# Editing an antibody interface against ferredoxin

The target is a ferredoxin with this sequence: MKVTLIPERCIACGLCQTYSDLFDYHDNGIVKFYQDDQLLAKEVESQPEILEAIKNCPTRALLKD

The starting binder is an antibody Fv, made of heavy-chain (HC) and light-chain (LC) variable domains: VH: EVQLVESGGGLVQPGGSLRLSCAASGYISNLPWIHWVRQAPGKGLEWIGGINTYYGYTIFSPKFKGRFTISADTSKNTAYLQMNSLRAEDTAVYYCARQALFTNFPYWGQGTLVTVSS VL: DIQMTQSPSSLSASVGDRVTITCRASSSVHSLFFHWYQQKPGKAPKLLIYSASTLQSGVPSRFSGSRSGTDFTLTISSLQPEDFATYYCQQFDTYPPLITFGQGTKVEIK

A model of the two together, with the target as the first chain:
Amino acid sequence: MKVTLIPERCIACGLCQTYSDLFDYHDNGIVKFYQDDQLLAKEVESQPEILEAIKNCPTRALLKD
Amino acid sequence: EVQLVESGGGLVQPGGSLRLSCAASGYISNLPWIHWVRQAPGKGLEWIGGINTYYGYTIFSPKFKGRFTISADTSKNTAYLQMNSLRAEDTAVYYCARQALFTNFPYWGQGTLVTVSS
Amino acid sequence: DIQMTQSPSSLSASVGDRVTITCRASSSVHSLFFHWYQQKPGKAPKLLIYSASTLQSGVPSRFSGSRSGTDFTLTISSLQPEDFATYYCQQFDTYPPLITFGQGTKVEIK
């Protein structure tokens, strides 16, 4: 499964990290991948926690293929 | 140290329009979201909406969507609140605030007063 | 829409008193998105506590926050003269994205 971040939509709420450690945030609260400040798309195993994070993003800043 | 300064308040007639500005100065933090919050005299705080000043993406209270719009000029580190079809109940001090992680507001401007009266 | 109801609307207390202010949400609110502000007359609000219980930098330790169910509580363990102010709770609802403040609680010092 390919997960894509759309930082420009991110409201900096921090919710996605509460579901999955795949997600982290910059100092400004904008979403990033854990341990990677620049990557905007990542192939990952499909996991319920990641799907819930994507589903619950208030501004749809997280996408899946 | 982040400073936020609102401007553009004043007296306006019912049905009129007004544009408020929120200028950020000092060390500009990496916090891109600015919000507008108003407070009628003697009343509580009321959230209007917010904007990512870098990308222009907005969120709005349903109460104000349509009558009010929010925009930004990234080159000036400034957010704007355009208010149309103003009514007496829009009389308030209008604050801008810079948002931190978890959608809280550690930085506020001093506010600008808008008075709508006939 | 989540409604935030603060109680009491106002109170008077003496220096040294323990003061408790409650904010009740009309439905479940994530603690991460619940915050407390202090506002003195003629001033902008000041963030006191974020994410229900974390003190903002520079806020005295006599302030604390807690949660039980849909009730969030701000406590001032020993009221000081500078604590005369109005206190607001704030939450962020994730669907749709919406920020809501409580109506405020005014604290007067006897």

Every binding outcome here is a prediction drawn from a computed structure, and neither is measured. Numbering is sequential along each chain. Binder residues carry an HC or LC label, and unlabeled residues belong to the target.

The site centers on the target loop from Cys10 to Leu15. In the starting model, HC Trp33, HC Gln99 and HC Phe102 form hydrogen bonds to the backbone of Cys10, Ile11 and Ala12, respectively. The heavy chain also covers Glu8, Arg9 and a patch spanning Tyr25 to Ile30, while the light chain meets Ile11, Cys13, Leu15 and Pro58.

Each candidate is made from the baseline, the best design so far, and compared with it.

## CDR-L3 beside Ile11 and Pro58

The first candidate combines LC Phe92Leu and LC Ile99Phe. Computed against the starting design, the pair is positive for binding. LC Phe92 lies against Ile11, Cys13 and Pro58, whereas the smaller leucine keeps only Pro58. LC Ile99 has no lasting contact, but phenylalanine there reaches Ile11. Elsewhere, LC His30 gains Leu15, LC Leu32 gains Gly14 and LC Tyr95 gains Arg60, while HC Tyr57 loses Thr59.

Covering the hydrophobic Ile11 from a different position may let the light chain settle more closely, though neither edit can be credited alone. Both enter the baseline.

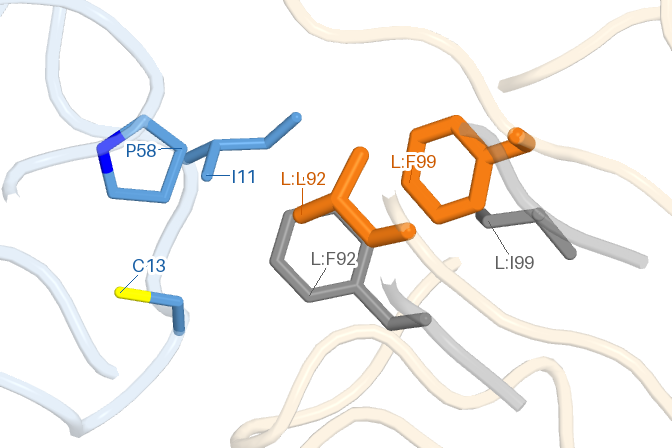
LC Phe92Leu and LC Ile99Phe near Ile11, Cys13 and Pro58, with old side chains in gray, new ones in orange and target residues in blue. Here and below, any dashes link polar atoms that lie close in one sampled model; the description keeps to bonds found in a majority of the models.

With LC Pro97Leu, affinity is expected to decrease. The proline rests against Thr59, while leucine only grazes Pro58 and Thr59. LC Leu32 also loses Gly14, LC Leu92 loses Pro58 and LC Tyr95 loses Arg60. Proline restricts the backbone, so these scattered losses suggest that it holds the loop in a useful shape. It stays.

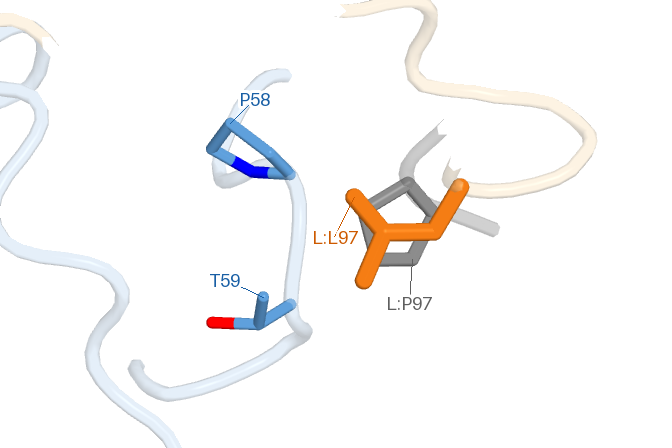
LC Pro97Leu beside Pro58 and Thr59.

The LC Pro97Tyr edit severely compromises predicted affinity. This candidate cannot be placed reliably on the target, so there are no new contacts to set against the proline's contact with Thr59. Both an aliphatic and an aromatic replacement fare worse, which fits a need for proline's rigidity or its compactness. The baseline is unchanged.

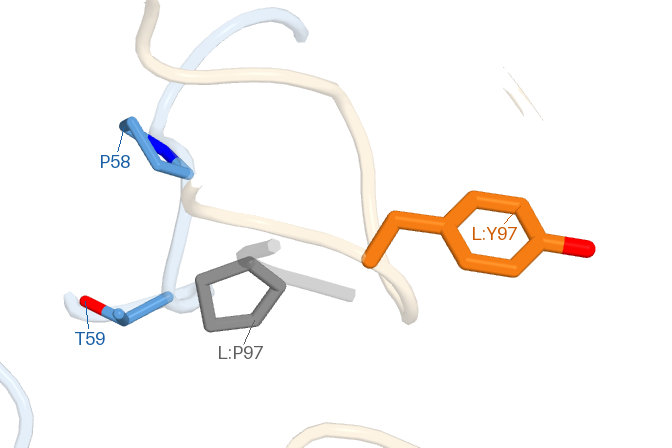
LC Pro97Tyr laid onto the baseline's pose, beside Pro58 and Thr59.

Next door, LC Pro96Trp is computed to be negative for binding. This proline merely brushes Pro58, and tryptophan, despite its size, finds no stable partner. The same neighboring contacts with Gly14, Pro58 and Arg60 disappear as with LC Pro97Leu. A residue with little direct contact may therefore matter by positioning others, and the edit is dropped.

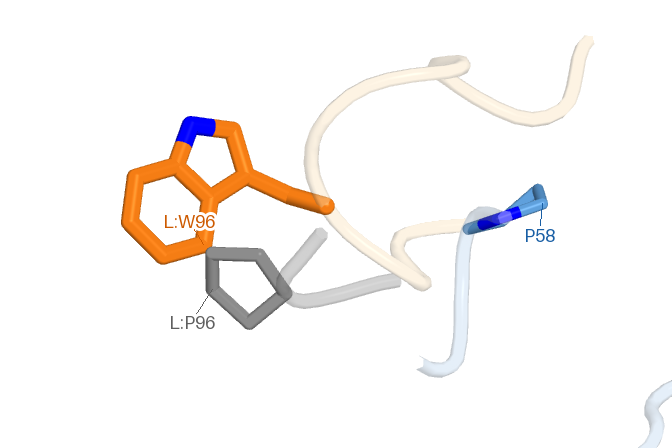
LC Pro96Trp next to Pro58.

## Around Cys13, Gly14 and Arg60

If the edit is LC Leu32Asp, predicted affinity falls. Leucine sits against Gly14, but aspartate only skims Thr18, and the backbone hydrogen bond between HC Phe102 and Ala12 is lost. A carboxylate is costly to remove from water, and glycine offers no countercharge, which may be why the nonpolar residue suits this spot better. Leucine is retained.

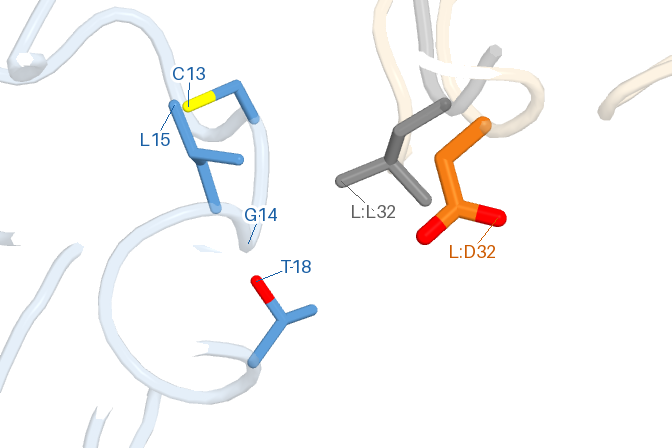
LC Leu32Asp with Cys13, Gly14, Leu15 and Thr18.

Together, HC Thr103Pro and LC Tyr95Gly compromise modeled affinity. The proline keeps threonine's contact with Cys13 and adds Ile11, while the glycine gives up tyrosine's contacts with Pro58, Thr59 and Arg60. HC Gln99 gains packing against Ile11 and LC Thr94 reaches Asn56, but HC Pro32 loses Asn28, and both HC Phe102 and LC Leu32 lose Gly14. Either edit could disturb a loop, since proline stiffens a backbone and glycine loosens it. Their effects cannot be separated here, and neither is kept.

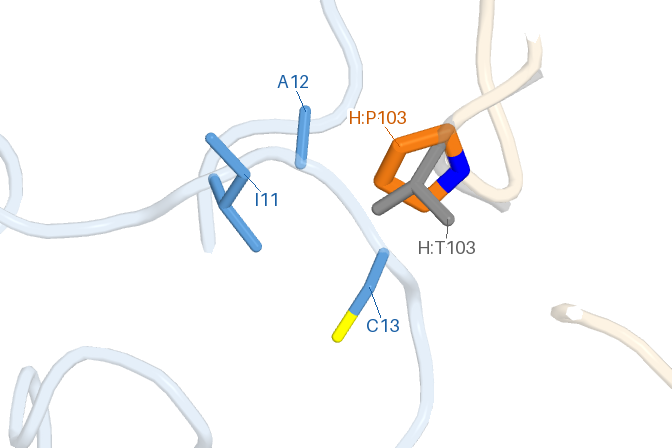
HC Thr103Pro with Ile11, Ala12 and Cys13.

Computed against the baseline, LC Tyr95Thr is about flat for binding. Threonine also gives up the contacts with Pro58, Thr59 and Arg60, so these appear to contribute little. The previous candidate's setback thus more likely comes from glycine's flexibility, the heavy-chain proline or their combination than from losing the ring. The baseline keeps tyrosine.

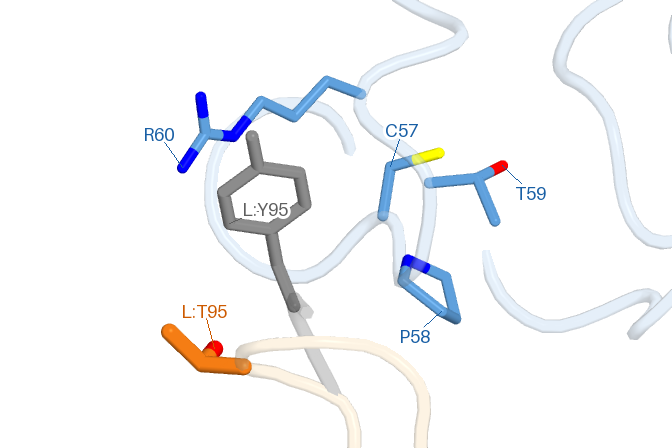
LC Tyr95Thr alongside Cys57, Pro58, Thr59 and Arg60.

## The heavy-chain loops from Glu8 to Ile30

With HC Asn52Ser, affinity is predicted to decrease. Asparagine lies just within reach of Pro7, Glu8, Cys10 and Ile30, and serine makes no persistent contact. Both are polar, but the longer amide may better fill this space or reach the target's backbone. Asparagine stays.

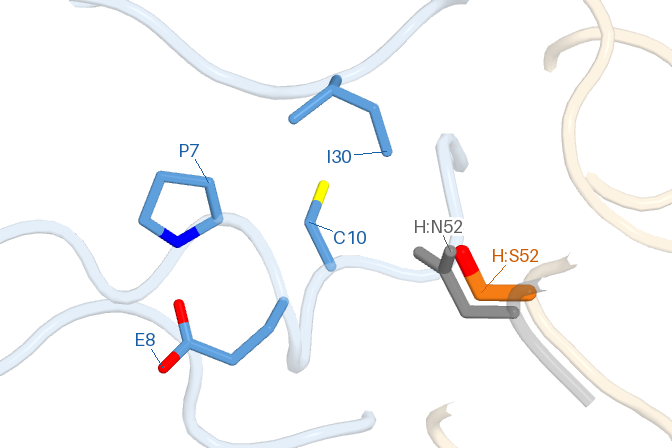
HC Asn52Ser among Pro7, Glu8, Cys10 and Ile30.

The HC Phe102Ile edit weakens predicted binding. The hydrogen bond to Ala12 survives, as it uses only backbone atoms, but the contact with Gly14 goes. LC Leu32 loses Gly14 too, and HC Pro32 loses Asn28. Glycine leaves the target's backbone exposed, and a flat ring probably covers it better than a branched side chain. The edit is set aside.

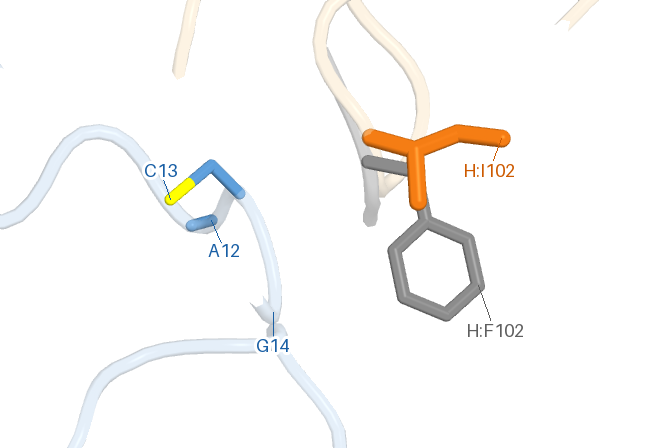
HC Phe102Ile beside Ala12, Cys13 and Gly14.

For HC Pro32Phe, the computed outcome is negative for binding. Proline nestles against Asn28 and Ile30, whereas phenylalanine holds no steady contact. A firmer contact between HC Leu101 and Gly29 evidently does not compensate. The ring may be too large for this space, or the loop may depend on proline's constraint. Proline remains.

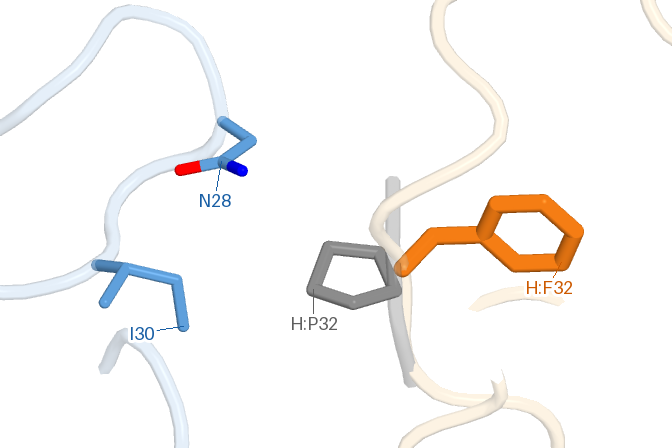
HC Pro32Phe near Asn28 and Ile30.

With HC Leu101Phe, affinity is expected to increase. In the baseline, leucine only brushes Ala12, Cys13, Gly14 and Gly29. Phenylalanine presses against all of them and reaches Tyr25, while HC Gln99 gains packing against Ile11. The broader side chain seems to fill a gap between the central loop and the Tyr25 patch, where small target residues leave room. This edit joins the baseline.

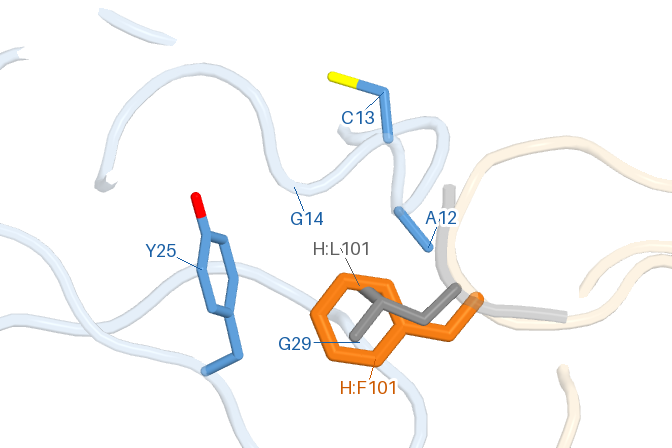
HC Leu101Phe with Ala12, Cys13, Gly14, Tyr25 and Gly29.

## CDR-L1 at Cys13

The LC Phe33Asn edit greatly boosts predicted affinity. Phenylalanine makes nonpolar contact with Cys13, Leu15 and Pro58. Asparagine touches only Cys13, but forms a hydrogen bond to its backbone. HC Phe101 gains Asn28, while LC Leu92 loses Pro58, LC Tyr95 loses Arg60 and LC Pro97 loses Thr59.

The likely explanation is that the amide satisfies a polar backbone group that a ring can only cover. A well-placed hydrogen bond at the center can apparently outweigh packing at the rim. The edit is carried forward.

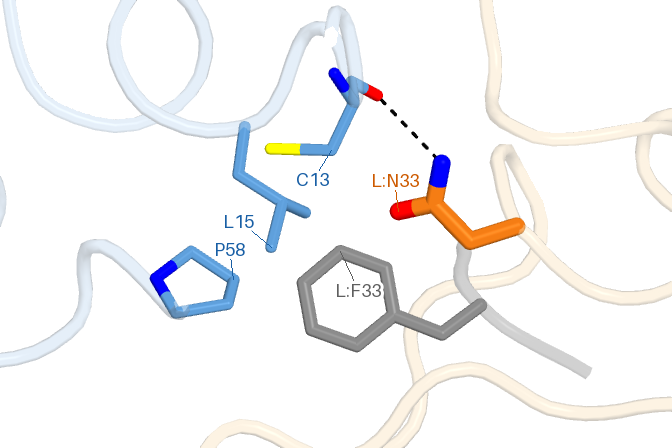
LC Phe33Asn with Cys13, Leu15 and Pro58.

## The heavy chain at Asn28 and Ile11

Computed against this new baseline, HC Asn30Trp is roughly neutral for binding. Both residues touch Asn28 and hydrogen-bond to it through their own backbone. Tryptophan adds Asp27, but HC Gln99 loses its packing against Ile11 and HC Phe101 loses Asn28. The gain and losses may cancel, and asparagine is kept.

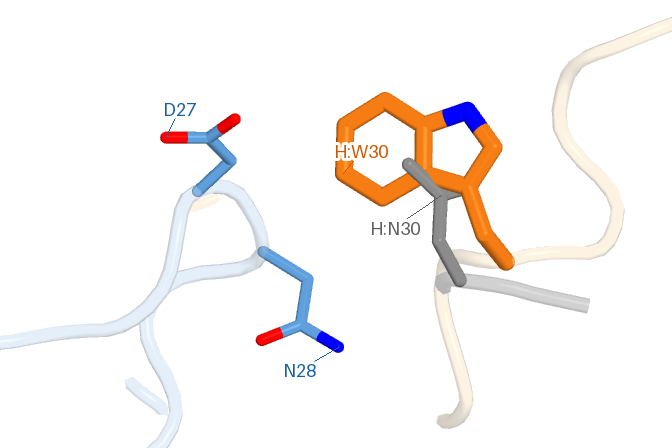
HC Asn30Trp beside Asp27 and Asn28.

With HC His35Leu, predicted affinity drops sharply. Histidine makes only glancing contact with Ile11, and leucine has no consistent partner. Although LC Leu92 regains Pro58, HC Asn30 loses its hydrogen bond to Asn28, HC Gln99 its packing against Ile11 and HC Phe101 its contact with Tyr25. The histidine's own contact hardly explains so large an effect, but its polar ring may support the surrounding loops. The edit is discarded.

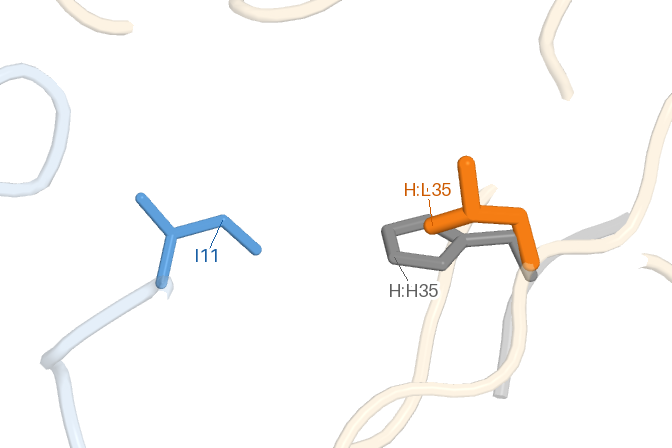
HC His35Leu near Ile11.

The HC Thr103Ile edit strongly compromises modeled affinity. Both threonine and isoleucine touch Ile11 and Cys13, so the visible differences lie elsewhere. HC Leu31 gains Ala12 and Ile30, but packing is lost between HC Gln99 and Ile11, HC Phe101 and Asn28, and LC Asn33 and Cys13. The added bulk may crowd these neighbors, or threonine's hydroxyl may help organize the loop. Threonine stays.

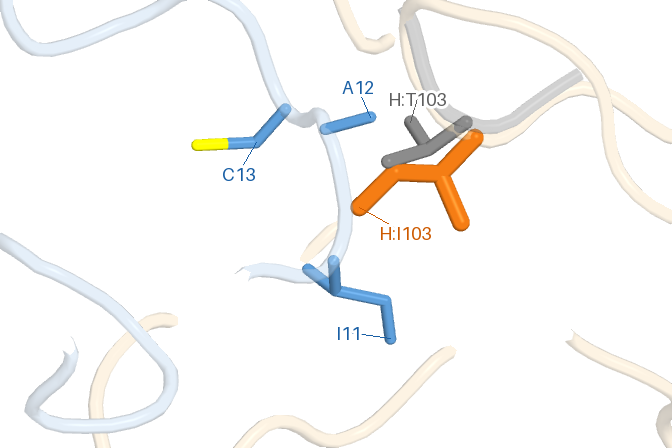
HC Thr103Ile with Ile11, Ala12 and Cys13.

## The whole interface

The best design carries HC Leu101Phe, LC Phe33Asn, LC Phe92Leu and LC Ile99Phe, and is predicted to bind far better than the starting antibody, with a confidently modeled interface.

Its sequence is: VH: EVQLVESGGGLVQPGGSLRLSCAASGYISNLPWIHWVRQAPGKGLEWIGGINTYYGYTIFSPKFKGRFTISADTSKNTAYLQMNSLRAEDTAVYYCARQAFFTNFPYWGQGTLVTVSS VL: DIQMTQSPSSLSASVGDRVTITCRASSSVHSLNFHWYQQKPGKAPKLLIYSASTLQSGVPSRFSGSRSGTDFTLTISSLQPEDFATYYCQQLDTYPPLFTFGQGTKVEIK

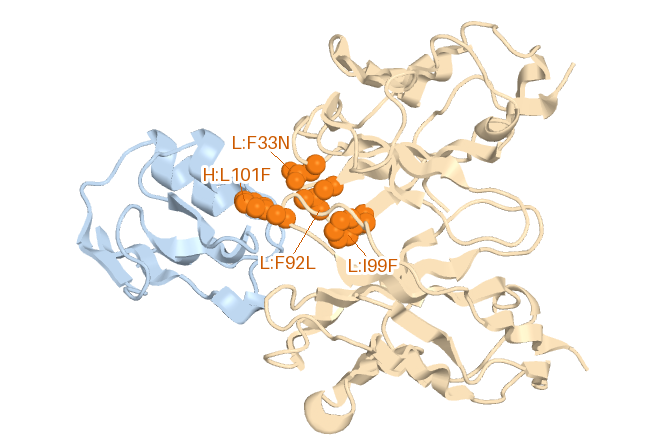
The final complex, with the target in pale blue, the binder in pale orange and side chains that differ from the start as orange spheres.

The predictions favor a binder that hydrogen-bonds along the target's backbone: HC Asn52 to Glu8, HC Trp33 to Cys10, HC Gln99 to Ile11, HC Phe102 to Ala12 and LC Asn33 to Cys13. Around these bonds, they favor aromatic rings over small target residues, with HC Phe101 against Ala12 and Gly29, and HC Phe102 against Gly14. LC Phe99 covers Ile11, though it is assessed only together with LC Leu92.

Positions LC 95 and HC 30 tolerate threonine and tryptophan, respectively, without predicted benefit. The models disfavor replacing the prolines at HC 32, LC 96 and LC 97 with larger residues, shortening HC Asn52, placing a negative charge at LC 32, or swapping HC His35 or HC Thr103 for an aliphatic side chain. Overall, they favor adding bulk where the target leaves room, offering polar partners to its backbone, and preserving the residues that appear to hold the binder's loops in place.